# Shaping a minibinder against a subtilisin inhibitor-like protein

The target is the subtilisin inhibitor-like protein of Antricoccus suffuscus.

Target sequence: MYPTVHIDHFQSPSGNLACMIIDDGSAPSSVRCDVLSHTFTPPQEPPGGCGATGFGSSIALAPGVPARFICAGDTVADPSLPVLAYGTTSVVGTFSCDSKEDGIVCADLGSGHWFRIAKASYSLN

Starting binder sequence: RLRFRVISDDEFRRYIRRFLRWARRYRRRHPGSSVRFYAYRARFRDDDGRSYIAFAFIVIDDDGNILFQKFFRFRFRRDR

Predicted structure:
């Protein structure tokens, strides 16, 4: 459907979203996207919270399980990252991410679980 | 190109100690949780196919959900 590339670390055209895919056997597989500035209200922190780390700006998906917000000790954003242009898909291993004007949608192609992350909203599955 | 930090063995050991302290506090905040803590080496590629190496600290529960991530990027020898 969209033109497809195979980059595992990229940003949205505005630079407000950045994603990192791991699926090369070097570590447990995941896709994670961070949003730098958002207007949505994140879900409630898990019991016990994240401590000194942040919550509400990072969504991750591991194979076979639903997507969720995570506690993040960093950002995967970097202004020098390649841009995943609107209307382009990146596929790496079991994961795909679509870049759209209204956010990035990443999916685990094996399970069908997915998330969308954007400035104004998110969706988890 | 992406900017990376070169770290020493001492610097890496300091990161590990900080992560272990954080992990102990995490368990106190999440009593009864069954979680595993990983430090692993991950490889990433840019559009030109050049590679870089990072360490990642990850917390995963028994169901496979990722609860926490932190990546560190290192300066990397050119491998063209």
């Amino acid at each position: 459907m969209y033109p497809t590339v195979h980059i595992d670390h990229f940003q949205s055209p505005s630079g407000n979203l950045a994603c990192m895919i791991i699926d090369d056997g070097s570590a447990p597989s995941s896709v994670r996207c961070d949003v730098l500035s958002h207007t949505f209200t994140p879900p409630q922190e898990p019991p016990g919270g994240c401590g000194a780390t942040g919550f509400g700006s990072s969504i991750a998906l591991a194979p076979g399980v639903p997507a969720r917000f995570i506690c993040a000790g960093d950002t995967v954003a970097d202004p020098s990252l390649p841009v995943l242009a609107y209307g382009t898909t990146s596929v790496v291993g079991t994961f795909s991410c679509d870049s759209k004007e209204d956010g990035i949608v990443c999916a685990d192609l094996g399970s069908g679980h997915w998330f969308r992350i954007a400035k104004a909203s998110y969706s988890l599955n | 190109r992406l900017r990376f930090r070169v770290i020493s063995d001492d610097e890496f050991r300091r990161y590990i100690r900080r992560f272990l302290r954080w992990a102990r506090r995490y368990r106190r905040r999440h009593p009864g949780s069954s979680v595993r803590f990983y430090a692993y080496r991950a490889r990433f590629r840019d559009d030109d196919g050049r590679s870089y190496i990072a360490f990642a600290f990850i917390v995963i529960d028994d169901d496979g959900n990722i609860l926490f991530q932190k990546f560190f990027r290192f300066r990397f020898r050119r491998d063209r």

Every structure here, and every verdict on whether a substitution strengthens, weakens or maintains binding, is computed rather than measured.

## The chain ends and the third strand

The first variant makes the binder substitutions Arg1→Leu and Arg73→Phe, and predicted binding is unchanged. Arg1 only grazes target Ser80, whereas Leu1 hydrogen-bonds to it through the backbone. Position 73 trades a salt bridge with target Asp78 for packing against target His9, Met20 and Val76, perhaps an even exchange. The starting design remains the baseline, the best design so far.

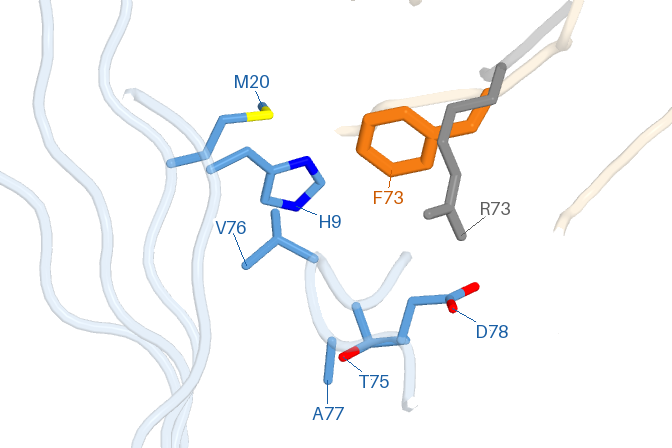
Arg73→Phe, with the old side chain in gray, the new one in orange, and target residues including His9, Met20, Val76 and Asp78 in blue. Only one of the repeated predictions is pictured each time, with dashes for its possible hydrogen bonds; the discussion ignores those that don't recur across predictions.

With Asp61→Gln and Gln69→Ser, predicted binding is weaker. In the baseline, Asp61 hardly reaches target Arg68, but Gln69, on the binder's third strand, hydrogen-bonds to target Ser30 and Arg32, rests on Ile70, and pairs its backbone with Cys71 and Gly73. The variant cannot be placed reliably on the target. Serine may be too short to replace glutamine, although the two substitutions are not separated.

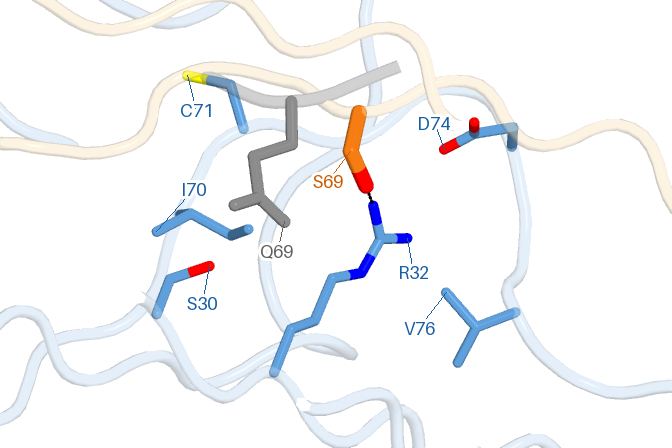
Gln69→Ser near target Ser30, Arg32, Ile70 and Cys71.

A variant with Arg1→Lys and Arg73→Gly is predicted to bind more weakly, and its position on the target is uncertain. Lysine keeps the charge of a residue that only skims target Ser80. Glycine is the likelier cause, since it cannot form the salt bridge to target Asp78 and, unlike phenylalanine, offers no side-chain packing in return.

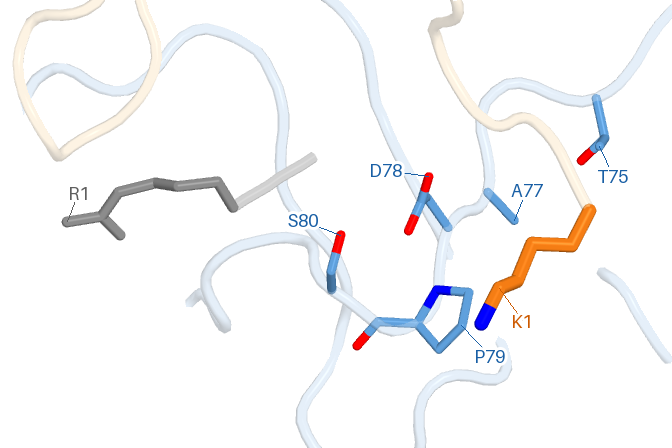
Arg1→Lys, laid onto the baseline pose, near target Asp78, Pro79 and Ser80.

## The binder's sheet and adjoining loops

Trp22→Phe with Phe44→Ile improves predicted binding, and this variant becomes the baseline. Neither aromatic residue at helix position 22 touches the target steadily. On the first strand, Phe44 lies against target Met20 and Ile22, while Ile44 lies against Met20 and Asp8. A β-branched side chain suits a strand and may fit this patch better, but the helix substitution could also contribute. Elsewhere, binder Leu2 gains a backbone hydrogen bond to target Ser80, and binder Lys70 loses its bond to target Gly73.

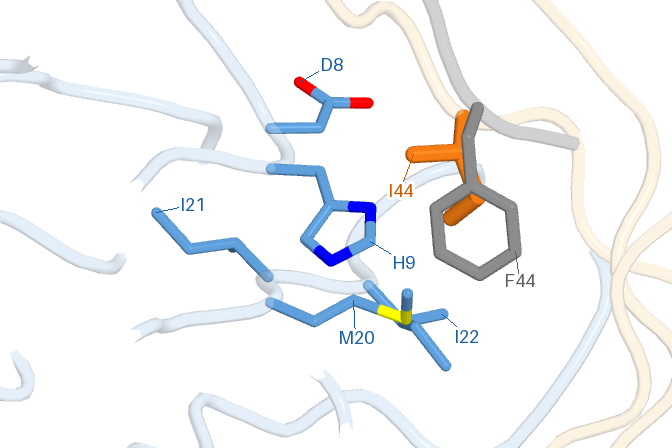
Phe44→Ile beside target Asp8, Met20 and Ile22.

Ala42→Ser and Leu67→Phe leave predicted binding about the same, so neither is kept. The polar serine gives up alanine's contact with target Ile22. Phe67 adds packing against target Arg68 and retains the backbone pairing with Cys71, a bond that needs no particular side chain. That gain may offset the losses, which include binder Arg45's backbone bond to target Asp8.

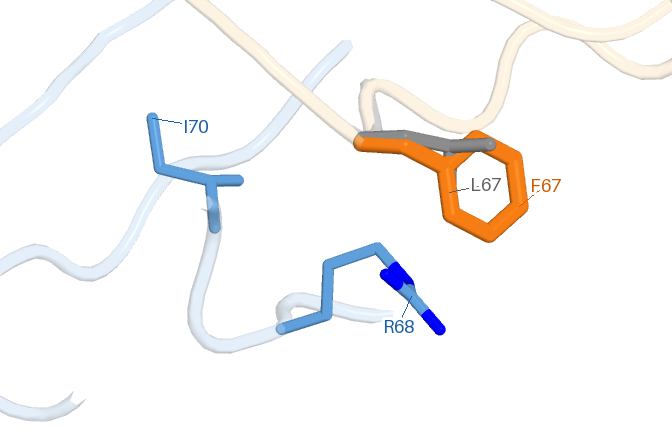
Leu67→Phe beside target Arg68 and Ile70.

Next come Tyr40→Met and Asn65→Tyr, and the variant is predicted to bind more tightly. Methionine covers the same nonpolar target patch as tyrosine did: Ile22, Ala27 and Pro28. In the loop before the third strand, Asn65 touches only target Val65, while the tyrosine ring extends to Pro66 and Arg68. Either the wider coverage or a better fit of flexible methionine could explain the gain. Both substitutions enter the baseline.

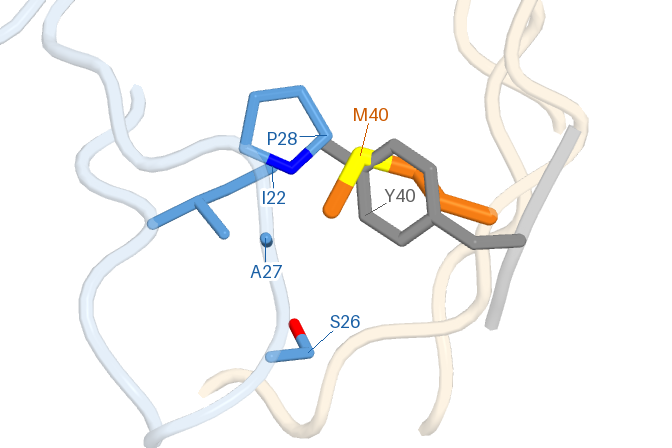
Tyr40→Met against target Ile22, Ala27 and Pro28.

Combining Ile44→Lys with Gln69→His makes predicted binding much weaker. No dependable complex emerges, so the old contacts must guide the explanation. Lysine brings a charge to where isoleucine meets target Asp8 and the nonpolar Met20. Histidine puts a rigid ring where glutamine hydrogen-bonds to target Ser30, amid the backbone pairing with Cys71 and Gly73. Either could be disruptive.

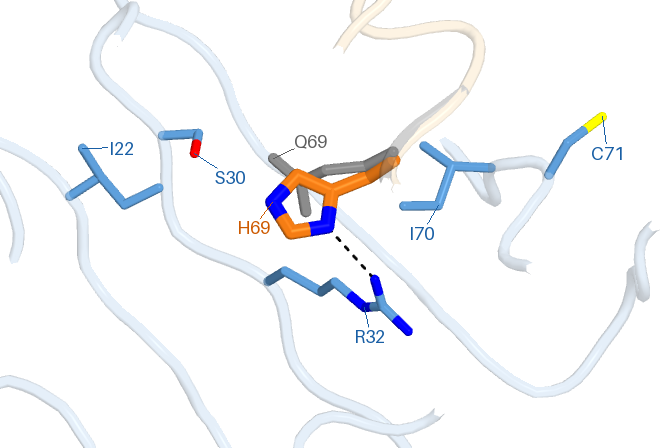
Gln69→His among target Ser30, Arg32, Ile70 and Cys71.

Arg43→Lys together with Tyr52→Leu reduces predicted binding. Arg43's backbone hydrogen bond to target Asp24 gives way to faint contact with Asp8 and Asp24. On the second strand, leucine has no hydroxyl and loses Tyr52's hydrogen bond to target His9. Binder Arg45 also loses its backbone pairing with target Asp8. These polar losses apparently outweigh the contacts gained along the third strand.

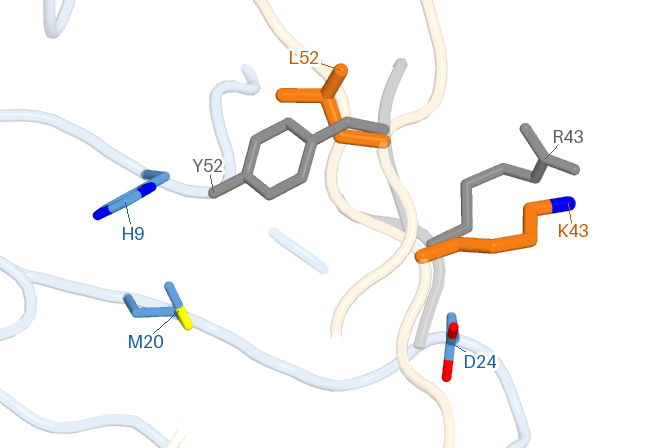
Arg43→Lys and Tyr52→Leu with target His9, Met20 and Asp24.

For Arg29→Lys plus Arg45→Glu, predicted binding is far weaker, and no bound arrangement can be trusted. In the baseline, helix residue Arg29 merely brushes target Gly51, whereas Arg45 holds target Asp8 through backbone hydrogen bonding and a salt bridge. Glutamate would turn that attraction into repulsion, making the charge reversal the more plausible cause.

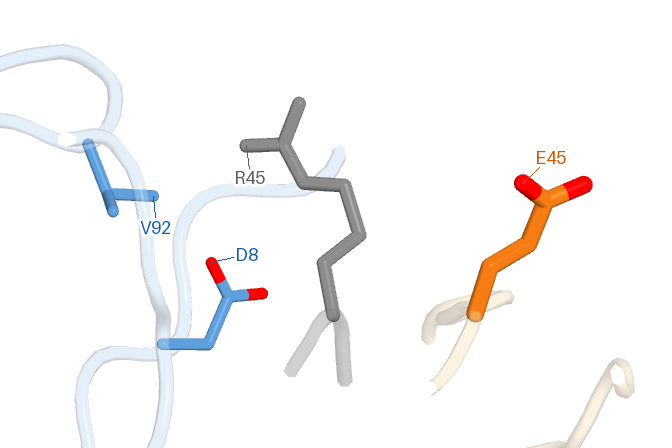
Arg45→Glu, superimposed on the baseline pose, with target Asp8 and Val92.

Arg43→Leu and Phe68→Met preserve predicted binding, and the baseline stands. Leu43 keeps the backbone bond to target Asp24, so that bond does not require arginine. Met68 still touches target Thr53 and Cys71 but loses the ring's contact with Gly73. Binder Gln69 and Lys70 also lose contacts with that glycine, while binder Phe71 gains packing against target Arg32, possibly in compensation.

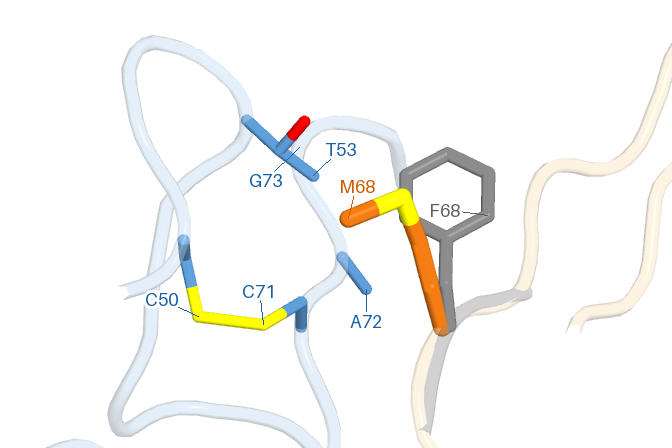
Phe68→Met near target Thr53, Cys71 and Gly73.

## The amino terminus

On its own, Arg1→Gly strengthens predicted binding and is carried forward. Local contacts do not explain why: Arg1 has a backbone hydrogen bond to target Ser80 in this baseline, and Gly1 scarcely touches that residue. The benefit may be indirect, as binder Lys70 and Arg73 gain hydrogen bonds to the backbones of target Gly73 and Ala77, respectively, and binder Arg29 settles against target Gly48.

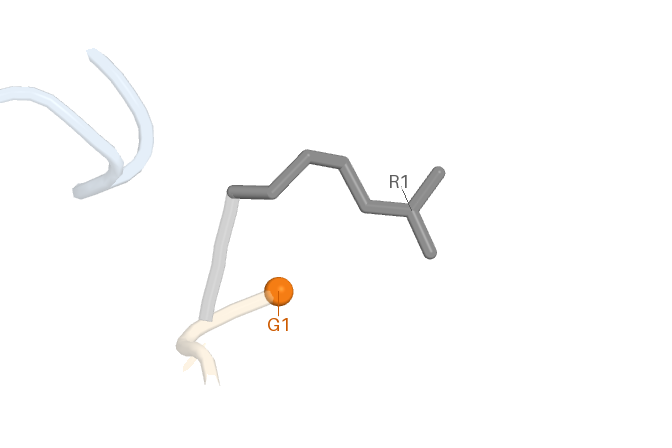
Arg1→Gly, with the old binder laid onto the new pose and no target residue near enough to draw.

Leu2→Val paired with Tyr65→Asp sharply reduces predicted binding and leaves the binder without a credible placement. Valine is shorter than the leucine that rests on target Asp78 and Leu81. Aspartate replaces a ring spread over target Val65, Pro66 and Arg68 with a small charged group. Despite the nearby arginine, burying a carboxylate against valine and proline may be costly, though neither substitution is tested alone.

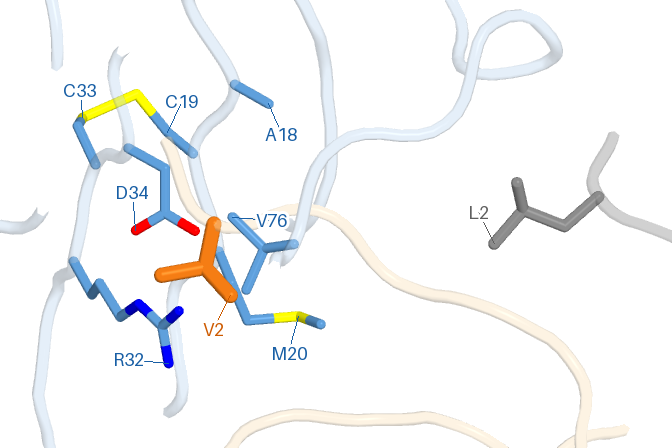
Leu2→Val, overlaid on the baseline pose, with target residues including Met20, Arg32 and Val76.

With Leu2→Pro and Asp46→Leu, the binder is predicted to bind more tightly, giving a new baseline. Pro2 keeps the contact with target Leu81 and lets go of Asp78. Asp46, on the first strand, only skirts target Ile7, His9 and Pro82, whereas Leu46 packs against Pro82. A hydrophobic side chain plausibly suits that nonpolar ring better than a charge does, and the binder's new proline may also stiffen its terminus.

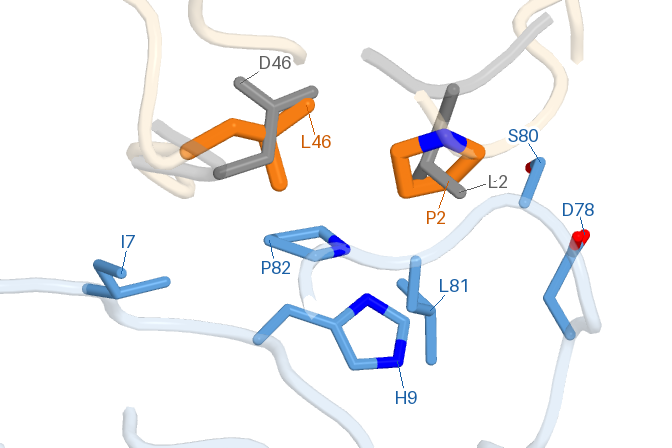
Leu2→Pro and Asp46→Leu near target Ile7, Asp78, Leu81 and Pro82.

## The helix

Tyr26→Phe and His30→Arg make no appreciable difference to predicted binding and are not retained. Tyr26 has no lasting contact, but Phe26 reaches target Cys71. Arg30 turns histidine's light touch on target Gly48 into packing and hydrogen-bonds to the backbone of target Gly49. Losses in the sheet may cancel these gains: binder Met40 leaves target Ile22, and binder Gln69 loses its bond to target Arg32.

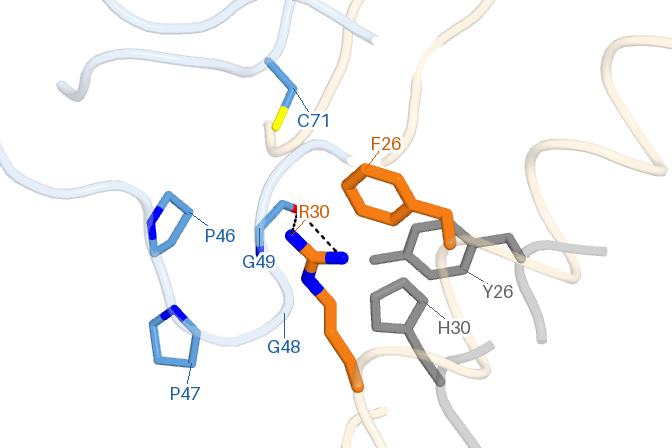
His30→Arg and Tyr26→Phe beside target Gly48, Gly49 and Cys71.

## The third strand and the loop leading into it

After Arg41→Ile and Tyr65→Asn, predicted binding is essentially unchanged, and the baseline is kept. Position 41 goes from marginal contact with target Asp24 and Ser26 to no steady contact. Asn65 touches target Val65 and Arg68 but misses Pro66. Tyrosine therefore seems dispensable here, a reason not to credit it alone for the earlier gain it shares with Met40.

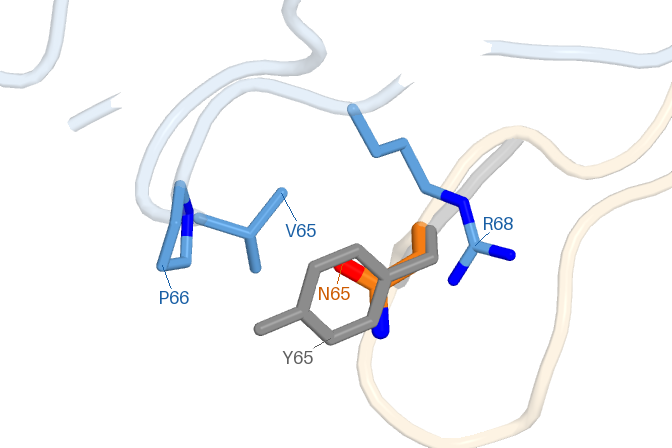
Tyr65→Asn against target Val65, Pro66 and Arg68.

The single substitution Lys70→Arg leaves predicted binding level, so lysine stays. Both long, positive side chains lie against target Gly73 and Asp74, and the guanidinium group appears to add nothing. Binder Gly1 loses the backbone bond to target Ser80 that it makes in the current baseline, at no evident cost.

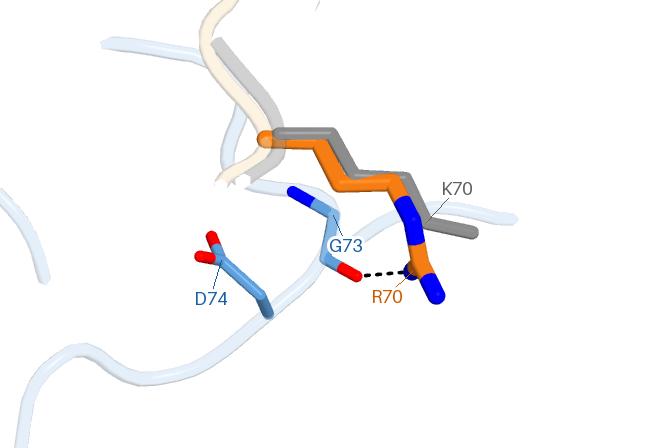
Lys70→Arg beside target Gly73 and Asp74.

A variant carrying Pro2→Arg and Tyr65→Arg is predicted to bind about as tightly as the baseline and is set aside. Arg2 loses proline's contact with target Leu81. Arg65 gives up target Pro66 but still meets Val65 and Arg68, and binder Ile66 gains a backbone bond to target Arg68. Tolerance of arginine suggests that any problem with aspartate at position 65 lies in its short, acidic side chain rather than in charge as such.

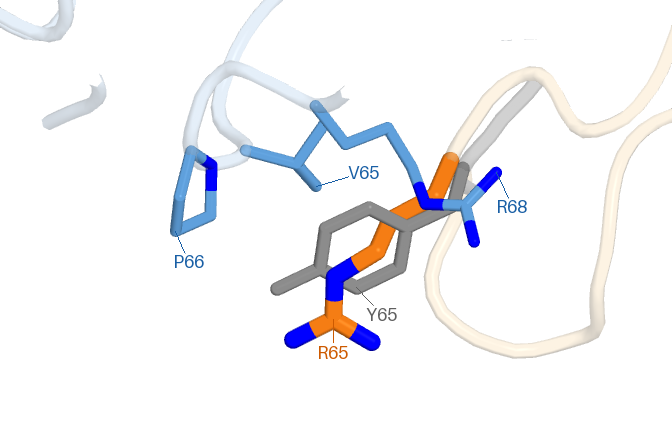
Tyr65→Arg near target Val65, Pro66 and Arg68.

With Gly1→Ser and Leu67→Met, predicted binding holds steady, and neither is adopted. Serine loses glycine's backbone bond to target Ser80. Met67 pairs with target Cys71 just as leucine and phenylalanine do, suggesting that this position contributes mainly through its backbone.

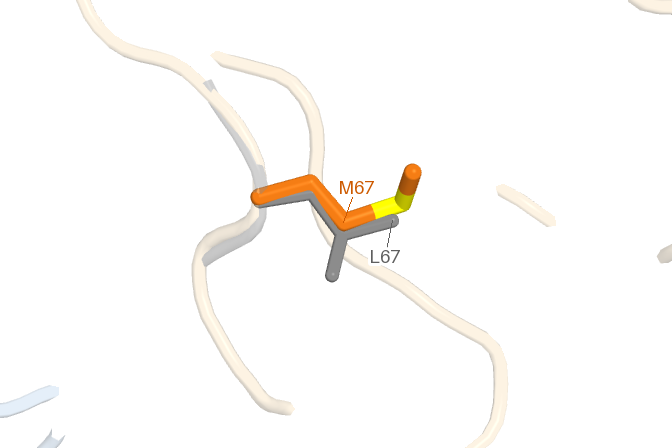
Leu67→Met, with no target residue close enough to be shown.

## The interface as a whole

The best design overall carries Arg1→Gly, Leu2→Pro, Trp22→Phe, Tyr40→Met, Phe44→Ile, Asp46→Leu and Asn65→Tyr. Its predicted binding is far stronger than that of the starting design, and its interface is modelled with confidence.

Final binder sequence: GPRFRVISDDEFRRYIRRFLRFARRYRRRHPGSSVRFYAMRARIRLDDGRSYIAFAFIVIDDDGYILFQKFFRFRFRRDR

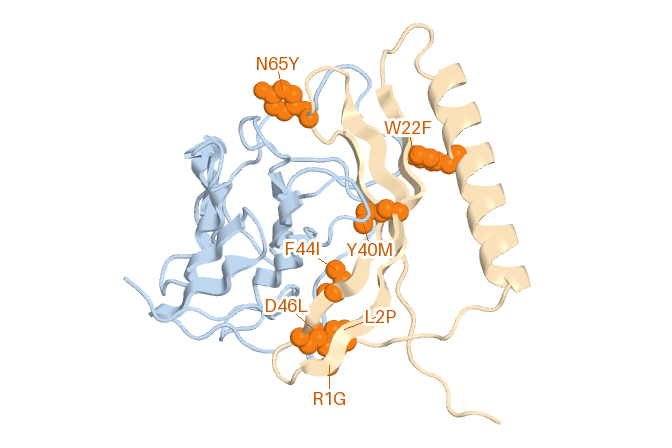
The final complex, with the target in pale blue, the binder in pale orange, and side chains that differ from the start as orange spheres.

The predictions favor a binder that pairs its backbone with the target along separate stretches: binder positions 67 and 69 with target Cys71 and Gly73, and binder position 45 with target Asp8. They favor keeping glutamine at 69 near target Ser30 and Arg32, arginine at 45 beside target Asp8, and tyrosine at 52 for target His9. Position 73 seems to need a substantial side chain, either arginine for a salt bridge or phenylalanine for packing.

Around these polar contacts, the models prefer nonpolar coverage. Binder Met40, Ile44 and Phe71 cover the surface around target Met20 and Ile22, binder Phe68 meets target Thr53 and Cys71, and binder Pro2 and Leu46 meet target Leu81 and Pro82. Glycine is preferred to arginine at position 1, with serine also tolerated. Position 65 accepts tyrosine, asparagine or arginine, 67 accepts several hydrophobic residues, and 70 takes lysine or arginine.

The predictions argue against glutamate at 45, aspartate at 65, lysine at 44, leucine at 52, serine or histidine at 69, and glycine at 73. Each of these appears only alongside a second substitution, so its individual cost remains an inference.